Successive mutations in a minibinder against a fungal TNFR-Cys domain protein

The target is a TNFR-Cys domain-containing protein from an unclassified Ophiocordyceps.

Target sequence: MIKSLVLLAATATQALSCSPFPCPASYGSCNKCIQHSGRTFALSRSLCGDYSESKCQRVYSGGSGLCADGCNLCICTAHGLATTEKRCLAYNYGECVRRRGLGLWDCGNGKCTCTECGIGFAV

Starting binder sequence: MLFKLERKNYVLRISPSKDNPDNVLVVVDSKKEDIRLKAEVPFSQLLKHMKRYKKFFAKVLKEAFGLDDEEIEDLFEELFKFLEKENQ

Predicted structure:
């Protein structure tokens, strides 16, 4: 019983900790990723080099979605990334969970989740 | 300034890009909210670009800027009038 509680506590602690690692090359390894609930999420949406629409579409599923700042919209175009520009509130994990819940939510054509490191964008 | 369209709830501007001499910046500023929509495009491709992405930009103008369908139609009508004149 005591050993089981220690294992649960250690597992829960590791699941809650923020330990970023370079994202897969297909997404762009200049970005940081985390494991969250058994799945990989990116914490940023850099194209890791010169713009191309195909790179943009690999990062923004379906060619558009929530920008990395969590509040603006980003659109992949043939000539560059088109964006909205509005002031975003600073990221707050508790507020993210309060508004979106625990688990996955739609963030354009892809899925997002709240993490202690920021908004996670499903890879 | 190459083009300016001012209306009750927004201002659309097309101006030369400072960073890329062949490009223009297309900017829509909301008069109601602190929000802007911005894209950079080679001027020679702007008409084709706006036709291709019209639906995406219209969705943003409606959902993020709160413009109604009549305002959005007017915006694109006036924009395409200008662009057709400049390219033909």

Every structure and binding outcome described here comes from computational prediction rather than measurement.

The first step makes D34S and V60I in the starting design, the initial template. The binder's loop residue Asp34 grazes target Glu85 and Lys86, while Val60, in its first helix, rests on target Leu73. Engineered into the template, the pair is predicted to preserve binding, and is not kept. Ser34 stays peripheral and Ile60 shifts to target Ile75 and Thr84, apparently trading one nonpolar contact for another.

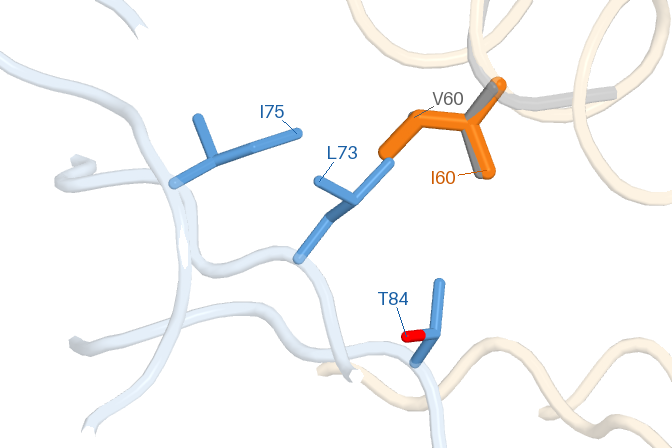
V60I beside target Leu73, Ile75 and Thr84, with the old side chain gray, the new one orange and target residues blue. Here and below, any dashes link polar atoms that lie close in one sampled model; the text follows the consensus of the predictions, so the two can differ.

The next step combines Q45E and E63D in that helix. Gln45 lies against target His79, and Glu63 has no lasting contact. Where both are made, predicted affinity climbs, and this design becomes the template. Glu45 still meets His79, and Asp63 remains off the interface. A carboxylate may suit the neighboring histidine, but the contacts show no clear cause, and neither mutation is tested alone.

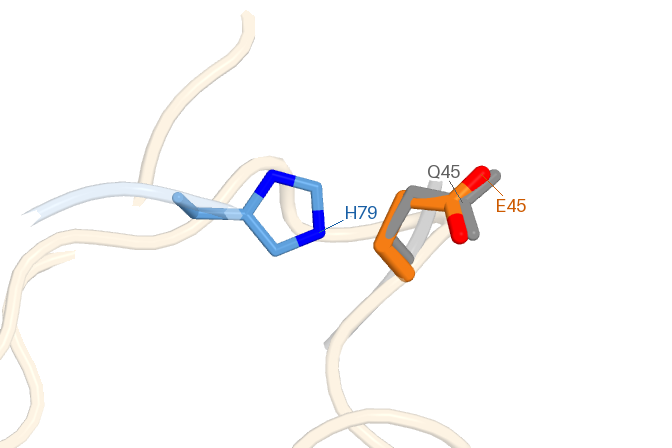
Q45E beside target His79.

F56T replaces a helix phenylalanine touching target Ser64 and Ile75. In the model, it renders the binder stickier toward the target, and it joins the template. Thr56 keeps the Ile75 contact, and binder Ala39 now reaches target Ala82. Removing the bulky ring may let the two surfaces settle closer.

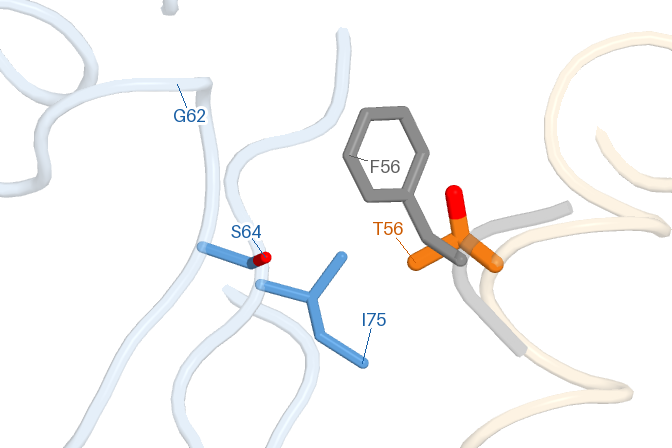
F56T with target Gly62, Ser64 and Ile75.

K38L and F57I follow. Lys38, in the binder's fourth strand, forms a backbone hydrogen bond with target Thr83 and a salt bridge with Glu85, while the helix residue Phe57 covers target Ile75 and Ala82. If the binder takes on both, its engagement is expected to be impaired, so the template stands. Leu38 keeps only the backbone bond, and Ile57 merely brushes Ile75. Either loss could be responsible, and a new contact between binder Leu37 and target Thr84 does not compensate.

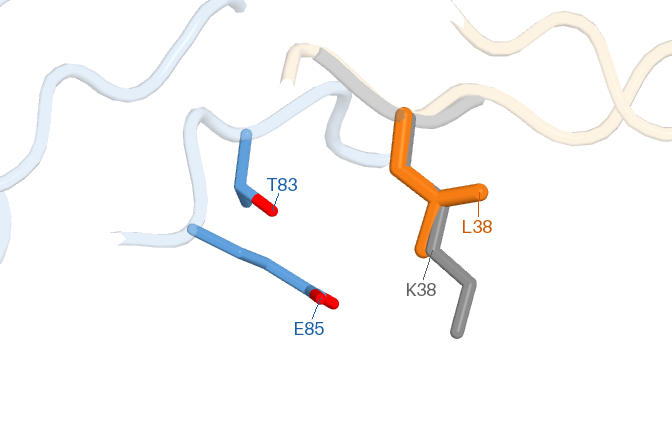
K38L with target Thr83 and Glu85.

The next mutations are L37I and E45W. The strand residue Leu37 lightly touches target Ile75, Thr83 and Thr84, and Glu45 adjoins target His79. Our model estimates that the pair greatly diminishes binding, and it is discarded. No reliable bound arrangement emerges, so crowding by the large tryptophan and a poor fit of the branched isoleucine remain conjectures.

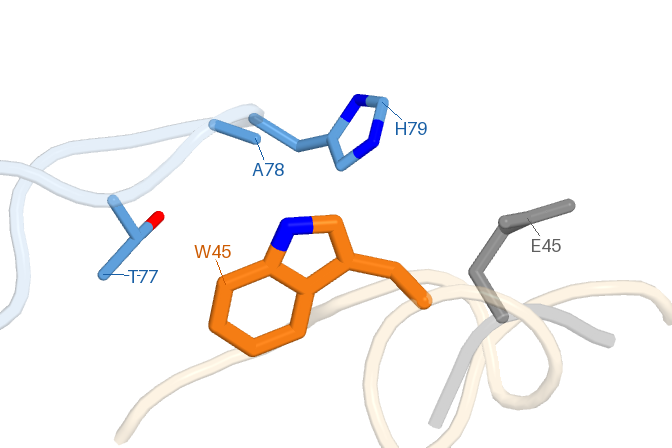
E45W near target Thr77, Ala78 and His79.

V60T places a hydroxyl on the side chain that meets target Leu73. Engineered into the template, it is predicted to leave binding about the same, and is not retained. Thr60 only skims target Leu73, Ile75 and Thr84, suggesting that close nonpolar contact here contributes little.

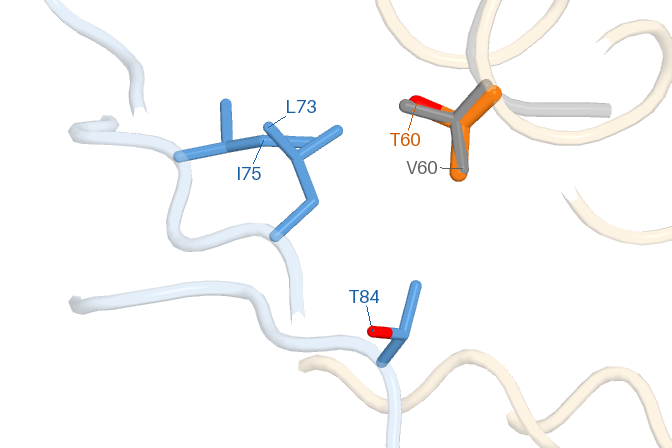
V60T with target Leu73, Ile75 and Thr84.

V60T is then paired with D34G, at the loop position bordering target Glu85 and Lys86. Where both are made, computed affinity slips, and the template is unchanged. Gly34 remains marginal, and Thr60 makes the same light contacts as before. Since V60T alone is neutral, suspicion falls on glycine, which may loosen the loop in a way that aspartate and serine do not.

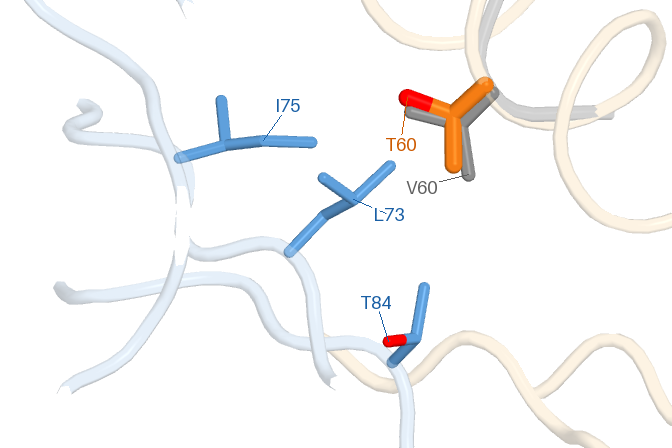
V60T, made here alongside D34G, with target Leu73, Ile75 and Thr84.

I35R and T56M alter both strand and helix. Ile35 rests against target Thr84 and Lys86, and Thr56 against target Ile75. In the model, they render the binder far less sticky, and both are dropped. The complex cannot be placed with confidence. Arginine may be repelled by Lys86, or methionine may restore unwelcome bulk at position 56, but the effects cannot be separated.

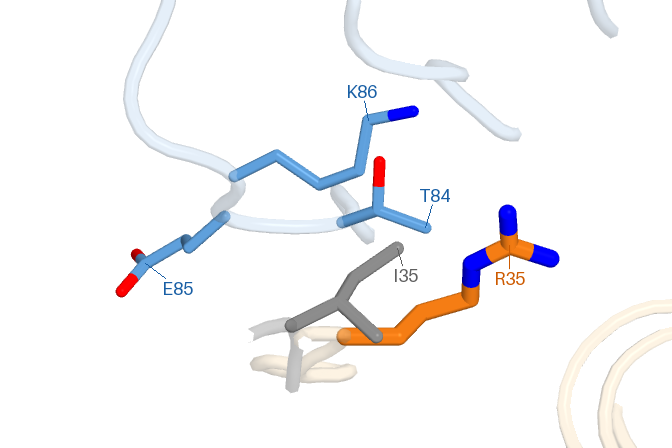
I35R near target Thr84, Glu85 and Lys86.

The following step makes I35V and A39R, at strand residues that contact target Thr84 and Lys86, and target Ala82, respectively. If the binder takes these on, its predicted engagement is severely impaired, and they are set aside. Val35 keeps both partners, while Arg39 spreads over target His79, Gly80 and Ala82 and hydrogen bonds to the His79 backbone. Binder Leu37 and Val60 also gain contacts, but Lys38 loses its backbone bond to target Thr83. The long arginine may pry the paired strands apart, although a contribution from valine cannot be excluded.

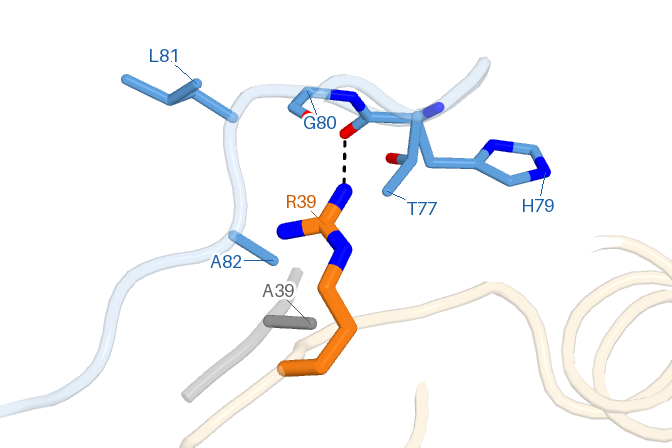
A39R with target Thr77, His79, Gly80, Leu81 and Ala82.

H49D changes a helix residue lying against target Thr77 and His79. Our model estimates that it sharply diminishes binding, and the template stays. Asp49 holds no steady contact, binder Val41 loses target His79, and binder Tyr53 loses its hydrogen bonds to target Glu53 and the Ala78 backbone. The histidine ring probably supports this whole cluster in a way that a short, charged side chain cannot.

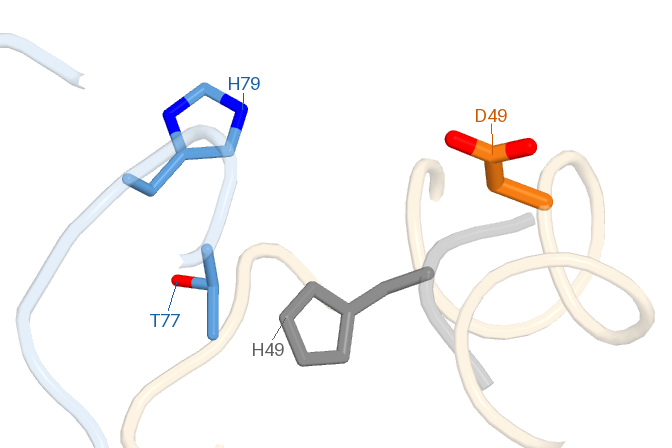
H49D with target Thr77 and His79.

V41P alters a strand residue that touches target His79. Engineered into the template, it preserves predicted binding and is not adopted. Pro41 maintains the contact, so a compact nonpolar side chain seems sufficient, with no evident need for a backbone amide hydrogen.

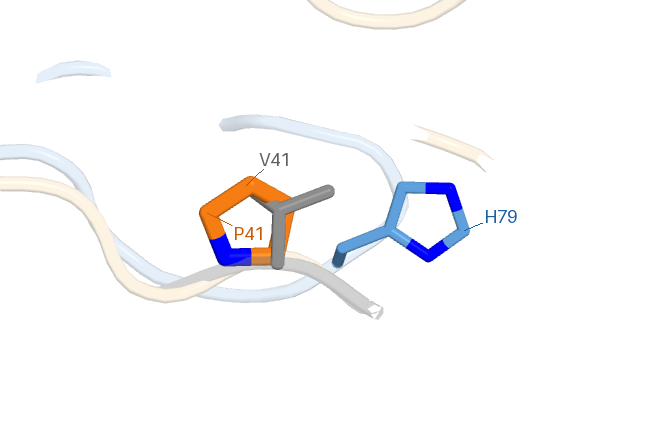
V41P beside target His79.

R36D reverses the charge of a strand residue that lies along target Glu85 and hydrogen bonds with it through the backbone. Where it is made, modelled affinity falls steeply, and it is discarded. Asp36 keeps the backbone bond but loses the side-chain contact, despite binder Leu37 gaining target Thr84. A short acid probably both covers Glu85 poorly and repels it.

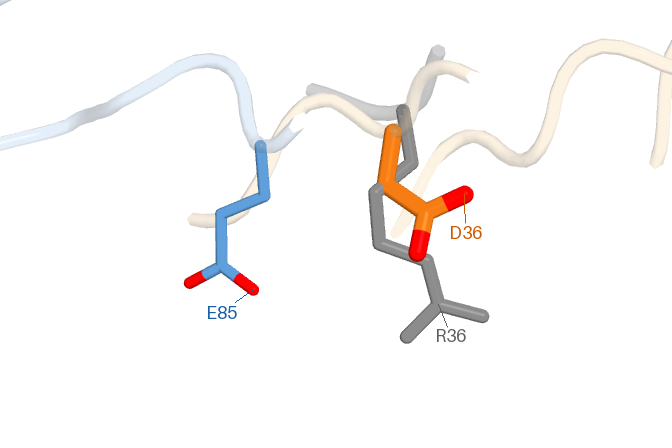
R36D beside target Glu85.

K38R exchanges the lysine that bonds to the target Thr83 backbone and pairs with Glu85. In the model, it renders the binder no more or less sticky, and lysine stays. Arg38 retains the backbone bond and lies against Glu85 without a salt bridge, suggesting that nearby positive charge is enough.

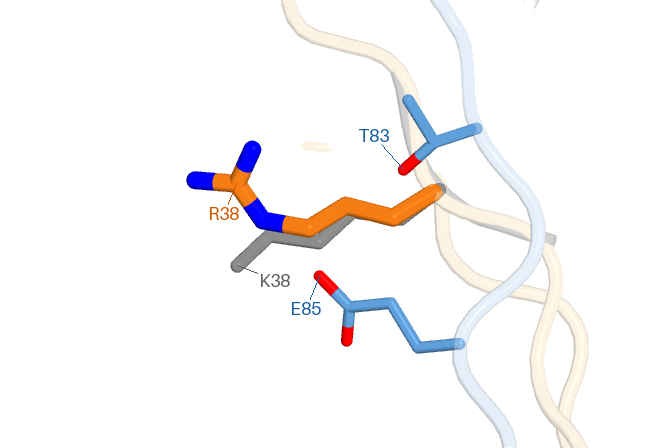
K38R with target Thr83 and Glu85.

E40I replaces a strand glutamate that only grazes target His79. If the binder takes it on, engagement is expected to be preserved, and the template is unchanged. Ile40 is just as peripheral, which probably explains why such different chemistry matters so little.

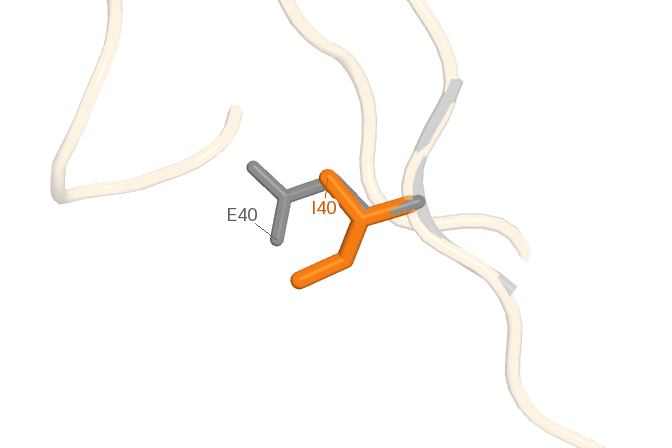
E40I, with no target residue near enough to be drawn.

F57L removes the aromatic ring covering target Ile75 and Ala82. Our model estimates that it diminishes binding, so phenylalanine stays. Like isoleucine earlier, Leu57 loses Ala82 and scarcely reaches Ile75. This nonpolar patch appears to need the breadth of the ring.

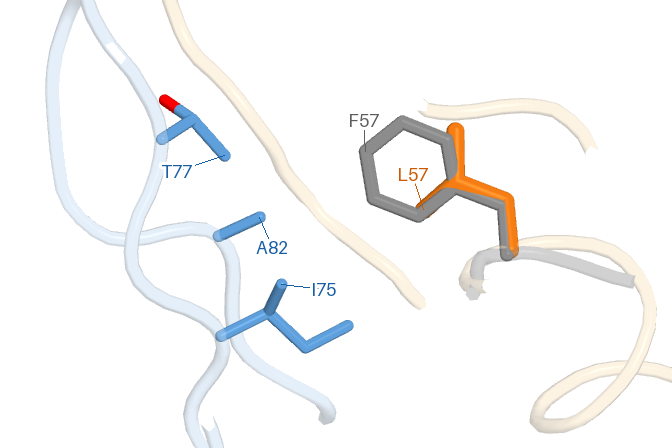
F57L with target Ile75, Thr77 and Ala82.

K38E is next combined with V41P, changing the binder's partners for target Thr83 and Glu85, and for target His79. Engineered into the template, the pair greatly loosens predicted binding and is rejected. Pro41 keeps its contact and Glu38 its backbone bond, but Glu38 now sets a negative charge beside Glu85, and binder Ala39 loses target Ala82. Because V41P alone is neutral, repulsion at position 38 is the likely cause.

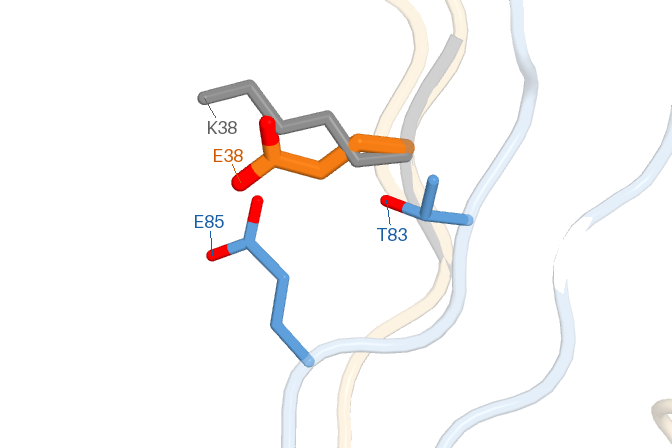
K38E with target Thr83 and Glu85.

R52K changes a helix arginine that forms a salt bridge with target Glu53. Where it is made, computed affinity is preserved, and the template stands. Lys52 has no persistent target contact, so the bridge itself seems dispensable, at least while the positive charge remains.

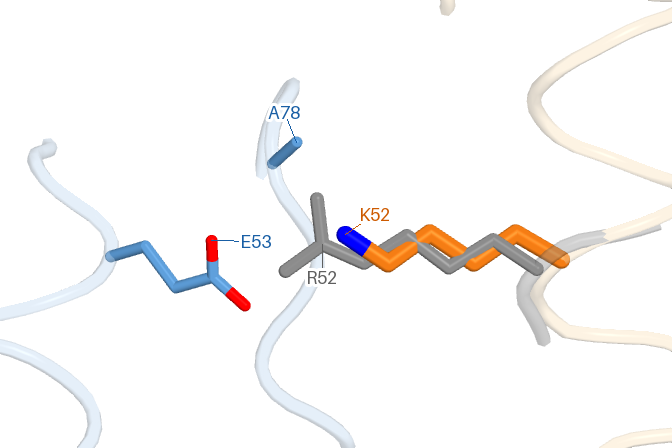
R52K with target Glu53 and Ala78.

E45L and R52D replace the binder's glutamate beside target His79 and its arginine paired with target Glu53. In the model, they render the binder far less sticky, and neither is kept. The bound arrangement is too uncertain to assign contacts. Asp52 might repel Glu53, and leucine might suit His79 poorly, but neither mutation is isolated.

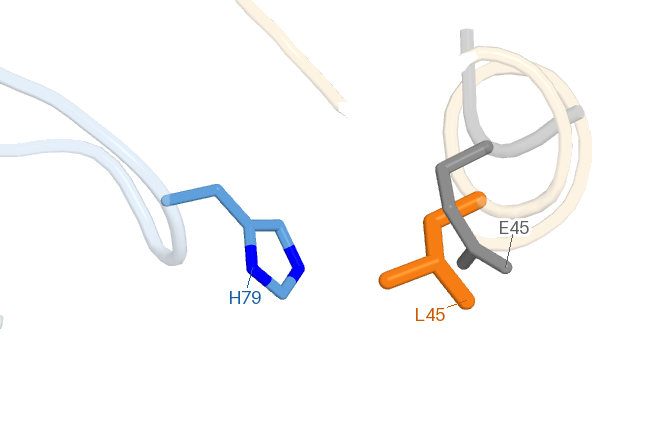
E45L near target His79.

The best design overall is therefore the template carrying Q45E, F56T and E63D. It is predicted to bind far better than the starting design, with a confidently modelled interface.

Final binder sequence: MLFKLERKNYVLRISPSKDNPDNVLVVVDSKKEDIRLKAEVPFSELLKHMKRYKKTFAKVLKDAFGLDDEEIEDLFEELFKFLEKENQ

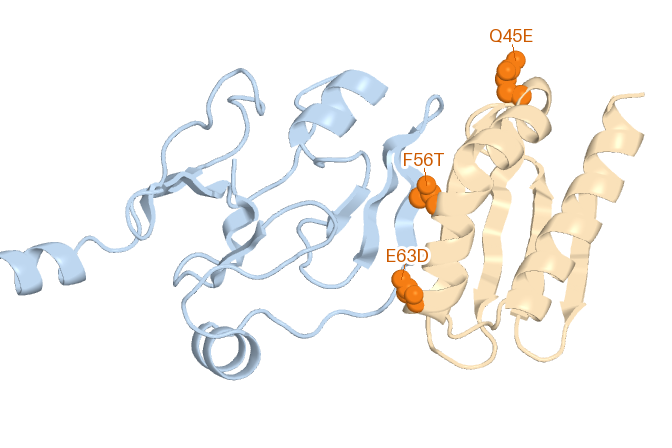
The final complex, with the target pale blue, the binder pale orange and side chains that differ from the start as orange spheres.

The predictions favor a binder whose strand pairs with target Thr83 and Glu85 through the backbones of positions 36 and 38. Arg36 and either lysine or arginine at 38 suit Glu85, whereas acids at these positions are to be avoided. Ile35 and the small Ala39 are best retained, although the evidence comes only from paired mutations.

In the binder's helix, the predictions favor aromatic Phe57 over target Ile75 and Ala82, with the smaller Thr56 beside it. They also favor His49 against target Thr77 and His79, where it appears to support the hydrogen bonds of binder Tyr53. Glu45 and a basic residue at 52 are the safer choices, since bulky nonpolar residues at 45 and aspartate at 52 occur only in designs predicted to bind far worse. Binder positions 40, 41 and 60 tolerate the substitutions tried, while glycine at 34 is probably best avoided.